Target, a carboxymuconolactone decarboxylase family protein from Klebsiella: LEKSLLELVKMRASQINGCAHCINMHAKEALKAGETPVRLLLLDAFRESPLYTVRERAALVWAEALTRIADGRPSDEDYQL

Starting antibody Fv, numbered sequentially along each chain: VH: QVQLVQSGAEVKKPGASVKVSCKASGYTFTDSFMNWVRQAPGQGLEWIGVIYVEEVAPWLDQKFKDRVTITVDKSTSTAYMELSSLRSEDTAVYYCARIDIKTMRMEYWGQGTLVTVSS VL: EIVLTQSPATLSLSPGERATLSCRASESLENLPGVILNWFQQKPGQPPKLLIHATSNLLSGVPSRFSGSGSGTDFTLTISSLEPEDFAVYFCQQMSIETVTFGGGTKVEIK

Folding the sequences together gives this model.
Amino acid sequence: LEKSLLELVKMRASQINGCAHCINMHAKEALKAGETPVRLLLLDAFRESPLYTVRERAALVWAEALTRIADGRPSDEDYQL
Amino acid sequence: QVQLVQSGAEVKKPGASVKVSCKASGYTFTDSFMNWVRQAPGQGLEWIGVIYVEEVAPWLDQKFKDRVTITVDKSTSTAYMELSSLRSEDTAVYYCARIDIKTMRMEYWGQGTLVTVSS
Amino acid sequence: EIVLTQSPATLSLSPGERATLSCRASESLENLPGVILNWFQQKPGQPPKLLIHATSNLLSGVPSRFSGSGSGTDFTLTISSLEPEDFAVYFCQQMSIETVTFGGGTKVEIK
């Protein structure tokens, strides 16, 4: 993955983990690298926003799902037997 | 019932290309990632890459970046992996493997496609 | 890149014995966002079968004699009492935000 996409994905992972230090750090690094504030603010809703490319949305779906599983939260299907 | 059925075995010469298909059924094709994994005879498993089916957005392991193209045809629920500039070390069984986006489990695999590269 | 090193390469045991299989990651998985560690079983002529998801979660239909544990760099698959059908090759796998990698495998064979 290119660096800009990796930073976006790391920012999303930090939000999911609830790590305030991580969020602050990745936001600063992303803005220095030319990211826009609105893309960072809408990141939680990336599926409903036209601001992200096909490639960005795919990487975010992957990273979001892995981060939630690594955090130990079961999926809805794990609860529906 | 989730099922992945791959195309048949191939014998190729060095320098040629091969395109392996993987037809999916029994689930919503677009709600998944389709992965490609290979295994040389007597060797371990090697991840090639993945495609997010909904967005038709592939990405690859760096070692395959210049030689592999991963695609899907949503109308036939079929994924494809094309490997170019074949070499003898590309001889392997090639698998497709489905990951469900909710669970991220690589639970369902195709039967495998043997690709043999020989002069 | 996260490298997974499995040991031993071959584990020769008799039915009824306990098998302990090791998977070591080249860096701590706890220091990385969005990384999970899984275990697969593979028998000759078959595709890999997912046994354990995210360190310790057994898939439906996997016998309770299988268990997974670990953290950081060290992960373990344990088979409490080997059955004849358990003689196979076992692979660990990591899935991360960038890549998927597999360990080299541990062959569990009959002594």

All structures and outcomes here come from computation, and none has been measured.

## Variant 1

VH I99T/M104R with VL S96M is predicted to make the antibody bind far worse. No reliable pose emerges. In the baseline, VH I99 and M104 in CDR-H3 both lie against target W62, with M104 extending to A65, L66 and I69, while VL S96 makes a backbone hydrogen bond to W62. Burying an arginine on this nonpolar surface is a plausible cost, though three edits share the result.

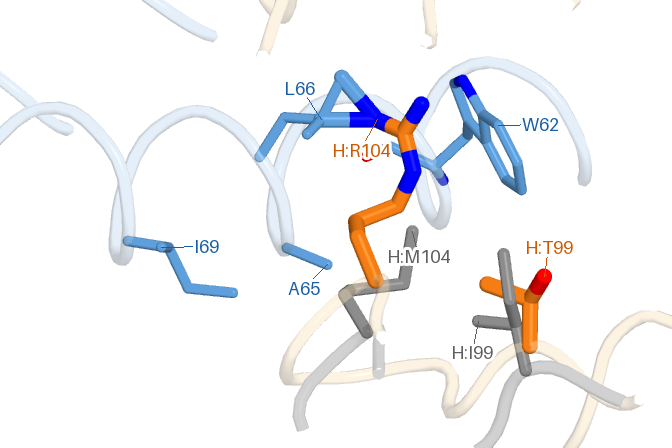
VH M104R and I99T near target W62, A65, L66 and I69, with old side chains gray, new ones orange and target residues blue. In every panel, a dashed line is a polar contact in that particular model; some don't hold up in repeat predictions, and the text doesn't count them.

## Variant 2

After VH K102T and VL G34H/I97T, the predicted affinity is lower. Shortening VL 97 in CDR-L3 keeps target V9 and A63 but gives up L6 and K10, and VL P33 leaves target A13. VL H34 settles against target T67, which apparently does not make up for the lost packing. VH 102 stays peripheral.

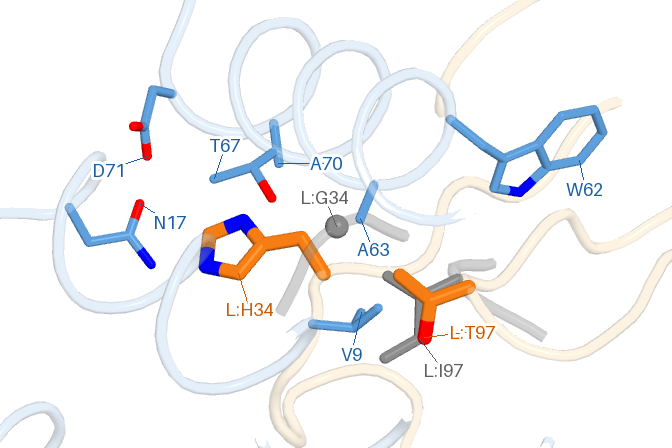
VL I97T and G34H with target V9, A63, T67 and nearby residues.

## Variant 3

With VH Y52F/D100S and VL P33D/I97Y, the modelled complex seems about as tightly bound. VH F52 covers target A58 and V61 without needing the hydroxyl, and VH 100 has no stable contact. VL Y97 trades target L6 and K10 for A13, L66 and a hydrogen bond to T67, while VL D33 loses A13. Gains and losses may cancel.

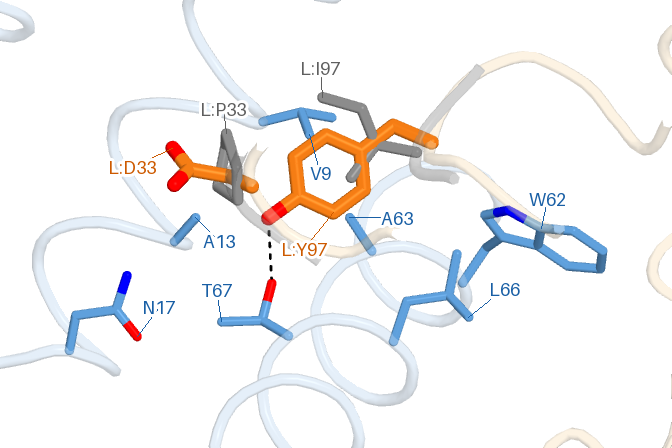
VL I97Y and P33D with target V9, A13, N17, L66 and T67 among the residues drawn.

## Variant 4

Predicted binding after VH A57V/I101T/T103V remains comparable. VH V57 in CDR-H2 extends its contact from target V54 to R55 and A58, but neighbouring VH W59 loses A58. VH T101 reaches target V61, and VH 103 stays marginal. The extra contacts bring no clear benefit.

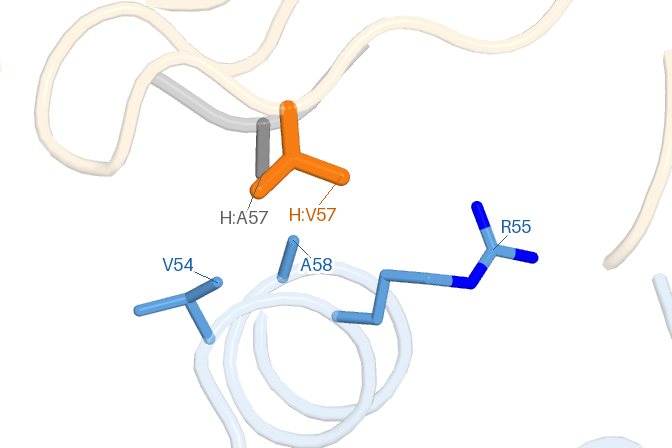
VH A57V beside target V54, R55 and A58.

## Variant 5

VH F33K/I101N with VL I36T/I97T is expected to make binding much weaker. The model finds no convincing pose. VH F33 normally covers target V61 and W62, and VL I36 covers L66, I69 and A70. All four edits replace hydrophobic side chains with polar or charged ones, probably a poor match for these helical surfaces.

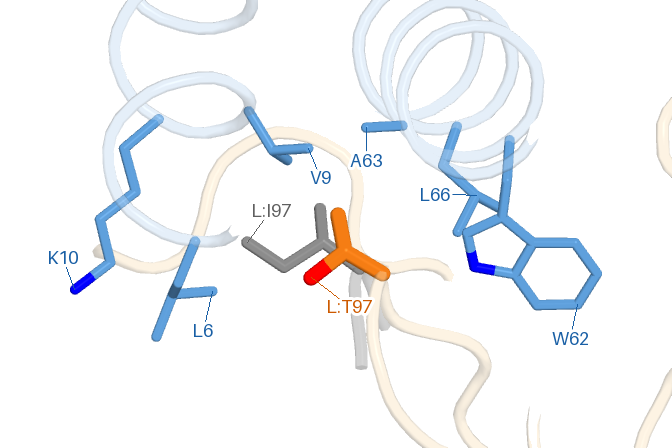
VL I97T laid onto the baseline pose, near target L6, V9, K10 and A63.

## Variant 6

After VH A57L/M104I and VL G34K/E98W, the computed affinity is far lower. The pose is too uncertain to read. Branched isoleucine may fit the surface from target W62 to I69 less well than flexible methionine, and the other edits add bulk near target V54, T67 and L6. No single cause can be separated.

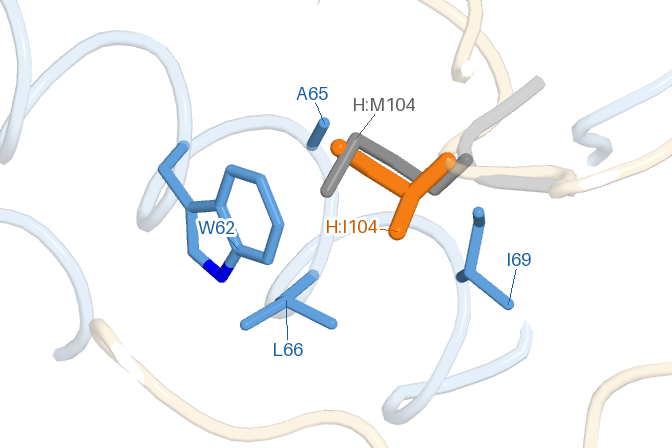
VH M104I with target W62, A65, L66 and I69.

## Variant 7

With VH K102N and VL V35M/I36W, the predicted complex seems much more loosely bound. VL W36 in CDR-L1 retains target L66, I69 and A70 and adds a hydrogen bond to the L66 backbone. The other two sites contribute little contact. Elsewhere, VL H53 loses target I69 and VL I97 loses L6, while other contacts form. The large ring may disturb its neighbours, but the contacts hardly explain so large a drop.

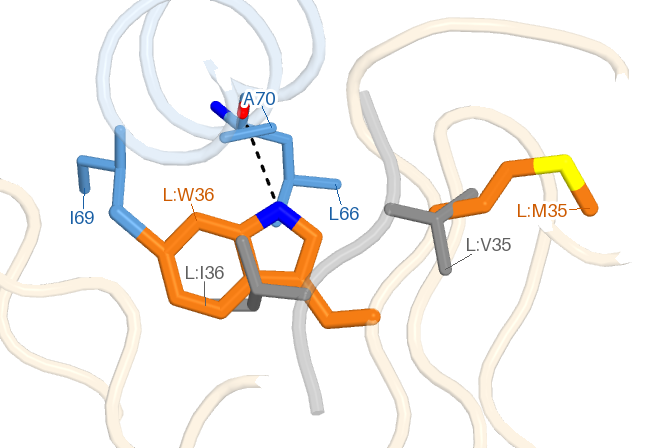
VL I36W and V35M near target L66, I69 and A70.

## Variant 8

Modelled binding after VH M104F and VL P33I/G34A/V100I stays about level. VH F104 keeps target W62, A65 and L66 but not I69. VL I33 exchanges target A13 for K10, VL A34 gains a closer fit to L66 and T67, and VL I100 stays on W62. VL M95 loses both W62 and L66, possibly offsetting the gains.

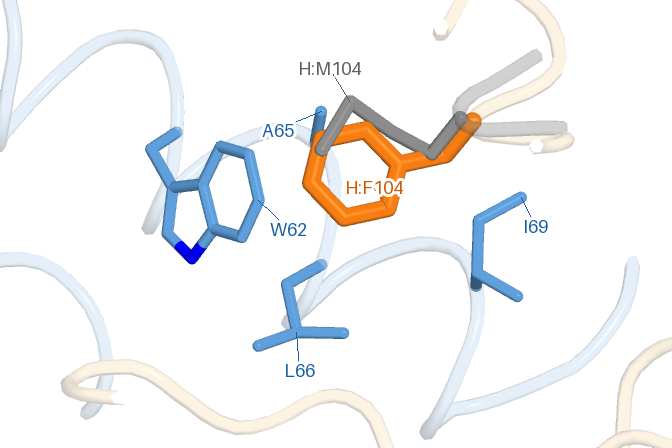
VH M104F with target W62, A65, L66 and I69.

## Variant 9

VH W59L with VL I36L/A54G/M95R makes the antibody a far weaker binder in the prediction. There is no dependable pose. The edits remove the broad VH W59 ring from target A58 and W62 and put a charge at VL 95, where methionine meets W62 and L66. Either could undermine the hydrophobic centre, and the reshaping near target I69 may add to it.

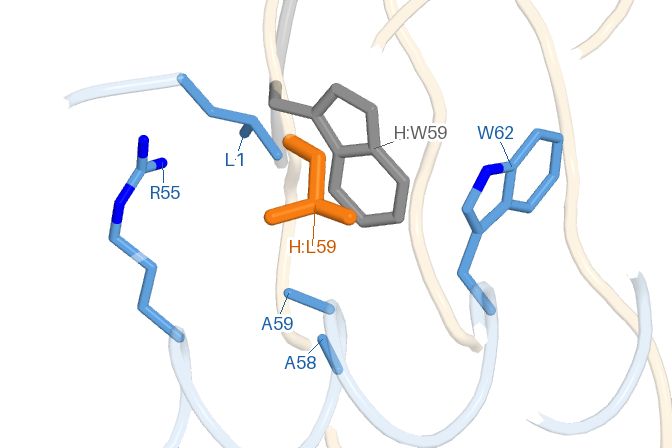
VH W59L near target L1, R55, A58, A59 and W62.

## Variant 10

After VL P33I/G34S/M95I/I97L, the predicted affinity is higher. VL I33 moves from target A13 to K10 and H26. VL S34, where glycine only grazed the target, now rests on L66 and T67 and hydrogen-bonds to T67. VL I95 preserves the W62 and L66 contacts. VL L97 keeps A63 and gains a backbone hydrogen bond to W62, though it loses L6, V9 and K10.

Adding hydrogen bonds while keeping the centre nonpolar may be what helps, but no edit is isolated. All four carry forward as the new baseline.

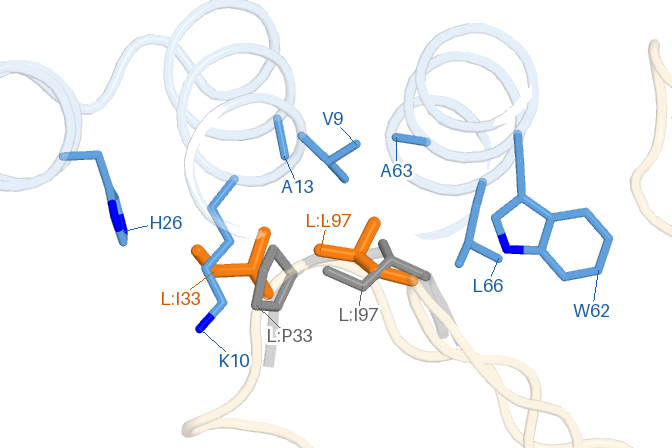
VL I97L and P33I with target K10, H26, W62, A63 and neighbouring residues.

## Variant 11

With VH Y52H/A57D and VL S96L, the modelled complex seems far more loosely bound. VH D57 leaves target V54 and forms a salt bridge with R55, VH H52 still meets A58 and V61, and VL L96 keeps the backbone bond to W62. However, VL E98 loses target L6 and its hydrogen bond to L1. That loss, or the greater polarity beside A58, may outweigh the salt bridge.

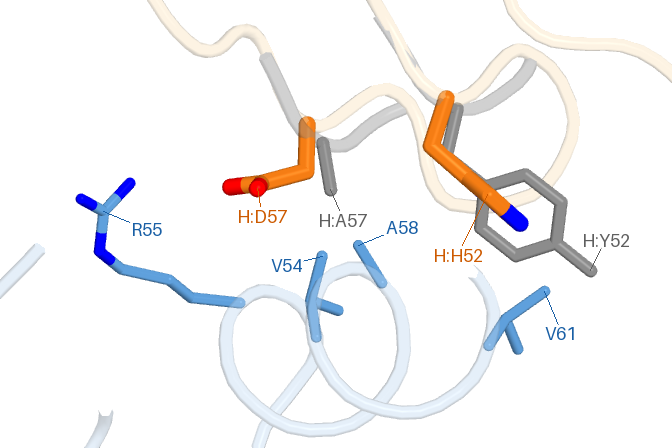
VH A57D and Y52H with target V54, R55, A58 and V61.

## Variant 12

Predicted binding after VH Y52K/E55T/D100L and VL I95F deteriorates sharply. VH T55 touches target V54 but cannot replace the glutamate's salt bridge to R57. VH K52 brings a positive charge to nonpolar A58 and V61, and VL F95 keeps L66 but loses W62. Each is a plausible penalty, whereas VH 100 still has no stable contact.

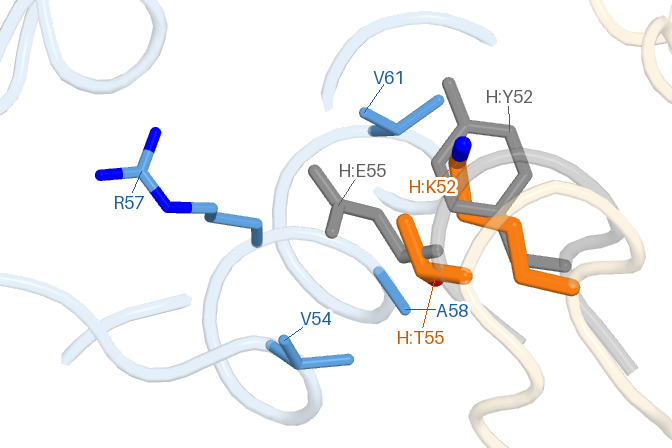
VH Y52K and E55T with target V54, R57, A58 and V61.

## Variant 13

VH Y52F with VL A54F/I95N/S96T is predicted to weaken binding. The pose shifts. VH F52 holds its contacts and VL F54 gains target L66 and I69, but VL N95 loses L66 and VL T96 only brushes W62, without its backbone bond. VH W59 also leaves target W62 and L1. A looser hold around W62 is a likely explanation.

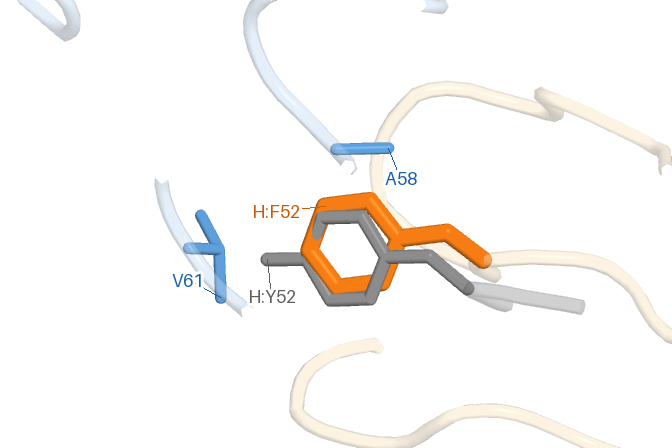
VH Y52F against target A58 and V61.

## Variant 14

After VH F33Y/M104W/R105F and VL E98R, the expected affinity is much lower. VH Y33 adds hydrogen bonds to the backbone of target A58 and W62, VH W104 retains the methionine's contacts, and VH 105 makes no stable contact. VL R98 keeps target L6 but loses L1 and its hydrogen bond, and VL I33 loses H26. Charge reversal or crowding near W62 could be responsible, though the contacts do not settle which.

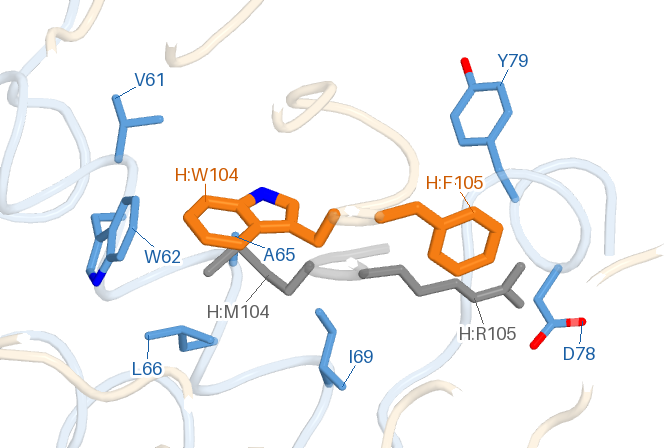
VH M104W and R105F with target W62, A65, L66, I69 and surrounding residues.

## Variant 15

With VH F33L and VL N57D/S96P, the computed complex seems much less tightly bound. VH L33 holds target W62 but no longer V61, the pose moves, and VH I99 loses W62. VL P96 retains the backbone bond, and VL 57 remains out of steady contact. The phenylalanine ring may be needed to span V61 and W62.

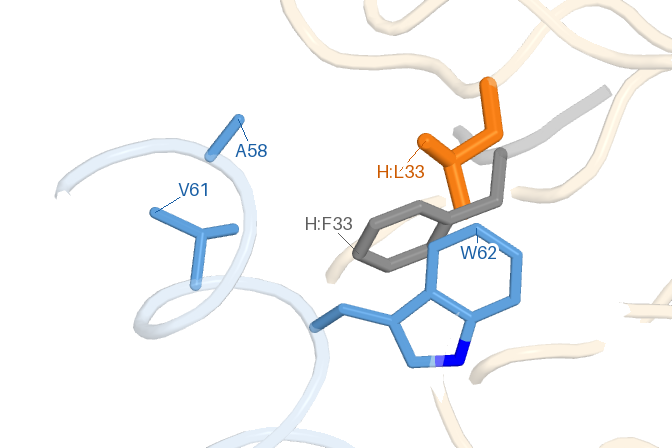
VH F33L near target A58, V61 and W62.

## Variant 16

Predicted binding after VH V53P/M104F and VL S96T improves. VH F104 lies on target W62, A65 and L66, giving up I69, and VL T96 keeps the backbone bond to W62. VH P53 has no stable target contact but might stiffen CDR-H2, where VH P58 gains a backbone hydrogen bond to target R55 and VH E55 sits closer against R57.

Those two gains also appear in variant 14, so they cannot suffice alone. VH M104F and VL S96T have each appeared in variants that did not improve, which suggests that context matters. All three edits join the baseline.

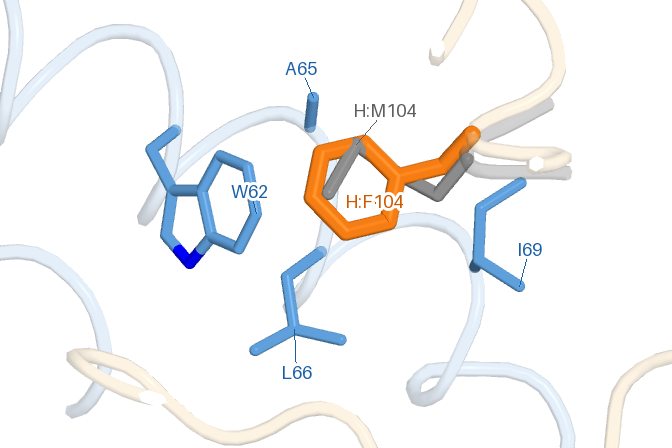
VH M104F against target W62, A65 and L66, with I69 nearby.

## Variant 17

VH P58Y/F104K with VL I36M/T96F is predicted to make binding far worse. No trustworthy pose results. As in variant 1, a positive charge at VH 104 faces a nonpolar patch. The other edits alter the residues that hydrogen-bond to target R55 and W62 and the one that covers L66, I69 and A70, so the cause stays uncertain.

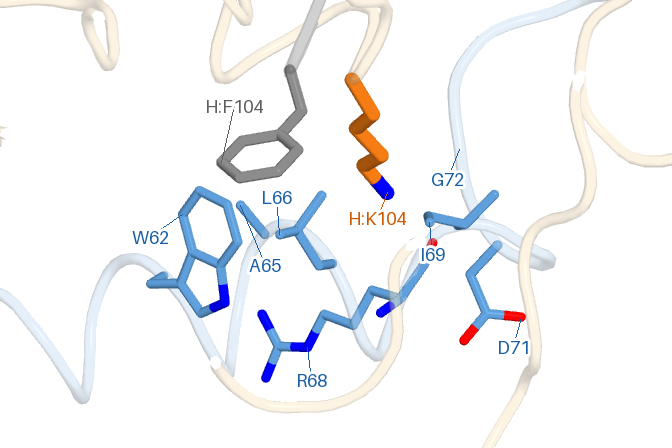
VH F104K near target W62, A65, L66, R68 and I69.

## Variant 18

After VH T103D and VL E98D/V100I, the predicted affinity is about the same. The shorter acid at VL 98 preserves contact with target L1 and L6, including the hydrogen bond to the L1 backbone. VL I100 stays on W62 and VH D103 only skims I69, which VL H53 loses. The baseline is unchanged.

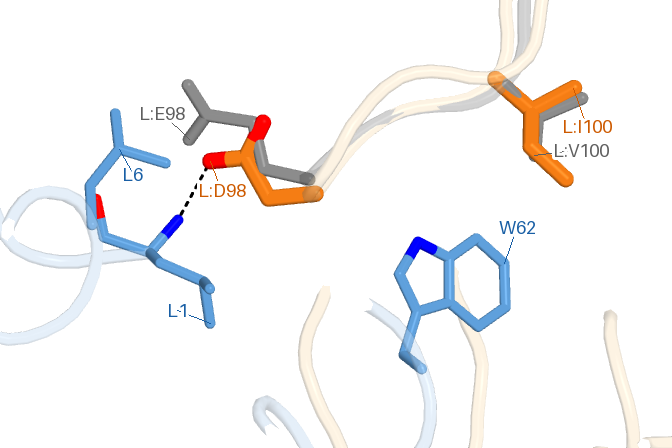
VL E98D and V100I with target L1, L6 and W62.

## Final design

Variant 16 is the best overall, with a confidently modelled interface and better predicted binding than the start. It carries VH V53P/M104F and VL P33I/G34S/M95I/S96T/I97L.

Final sequence: VH: QVQLVQSGAEVKKPGASVKVSCKASGYTFTDSFMNWVRQAPGQGLEWIGVIYPEEVAPWLDQKFKDRVTITVDKSTSTAYMELSSLRSEDTAVYYCARIDIKTFRMEYWGQGTLVTVSS VL: EIVLTQSPATLSLSPGERATLSCRASESLENLISVILNWFQQKPGQPPKLLIHATSNLLSGVPSRFSGSGSGTDFTLTISSLEPEDFAVYFCQQITLETVTFGGGTKVEIK

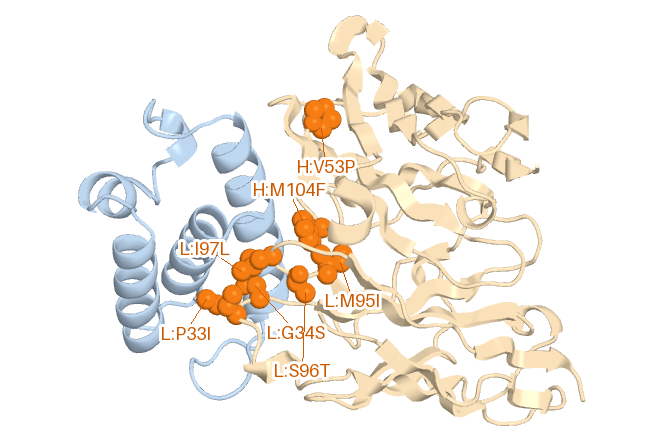
The final complex, with the target pale blue, the binder pale orange and side chains that differ from the start as orange spheres.

## What the predictions favor

The predictions favor a hydrophobic enclosure of target W62 and its helix: aromatic rings at VH 33, 52 and 59, phenylalanine or methionine at VH 104, and aliphatic side chains at VH 99 and VL 95 and 100. Isoleucine at VL 36 covers target L66, I69 and A70, and leucine at VL 97 reaches V9, K10 and A63. Every variant replacing VH F33 or VL I36 fares much worse.

Around this core, the favored polar contacts are VH E55 with target R57, a small serine at VL 34 with T67, and an acid at VL 98 with the L1 backbone. Serine or threonine suits VL 96, whose backbone bond is to W62.

The predictions argue against charges at VH 33, 52 and 104 or VL 95, threonine at VL 97, and bulky residues at VL 34 or 96. An added hydrogen bond or salt bridge does not by itself predict tighter binding. Because edits always come in groups, each positional preference remains an inference.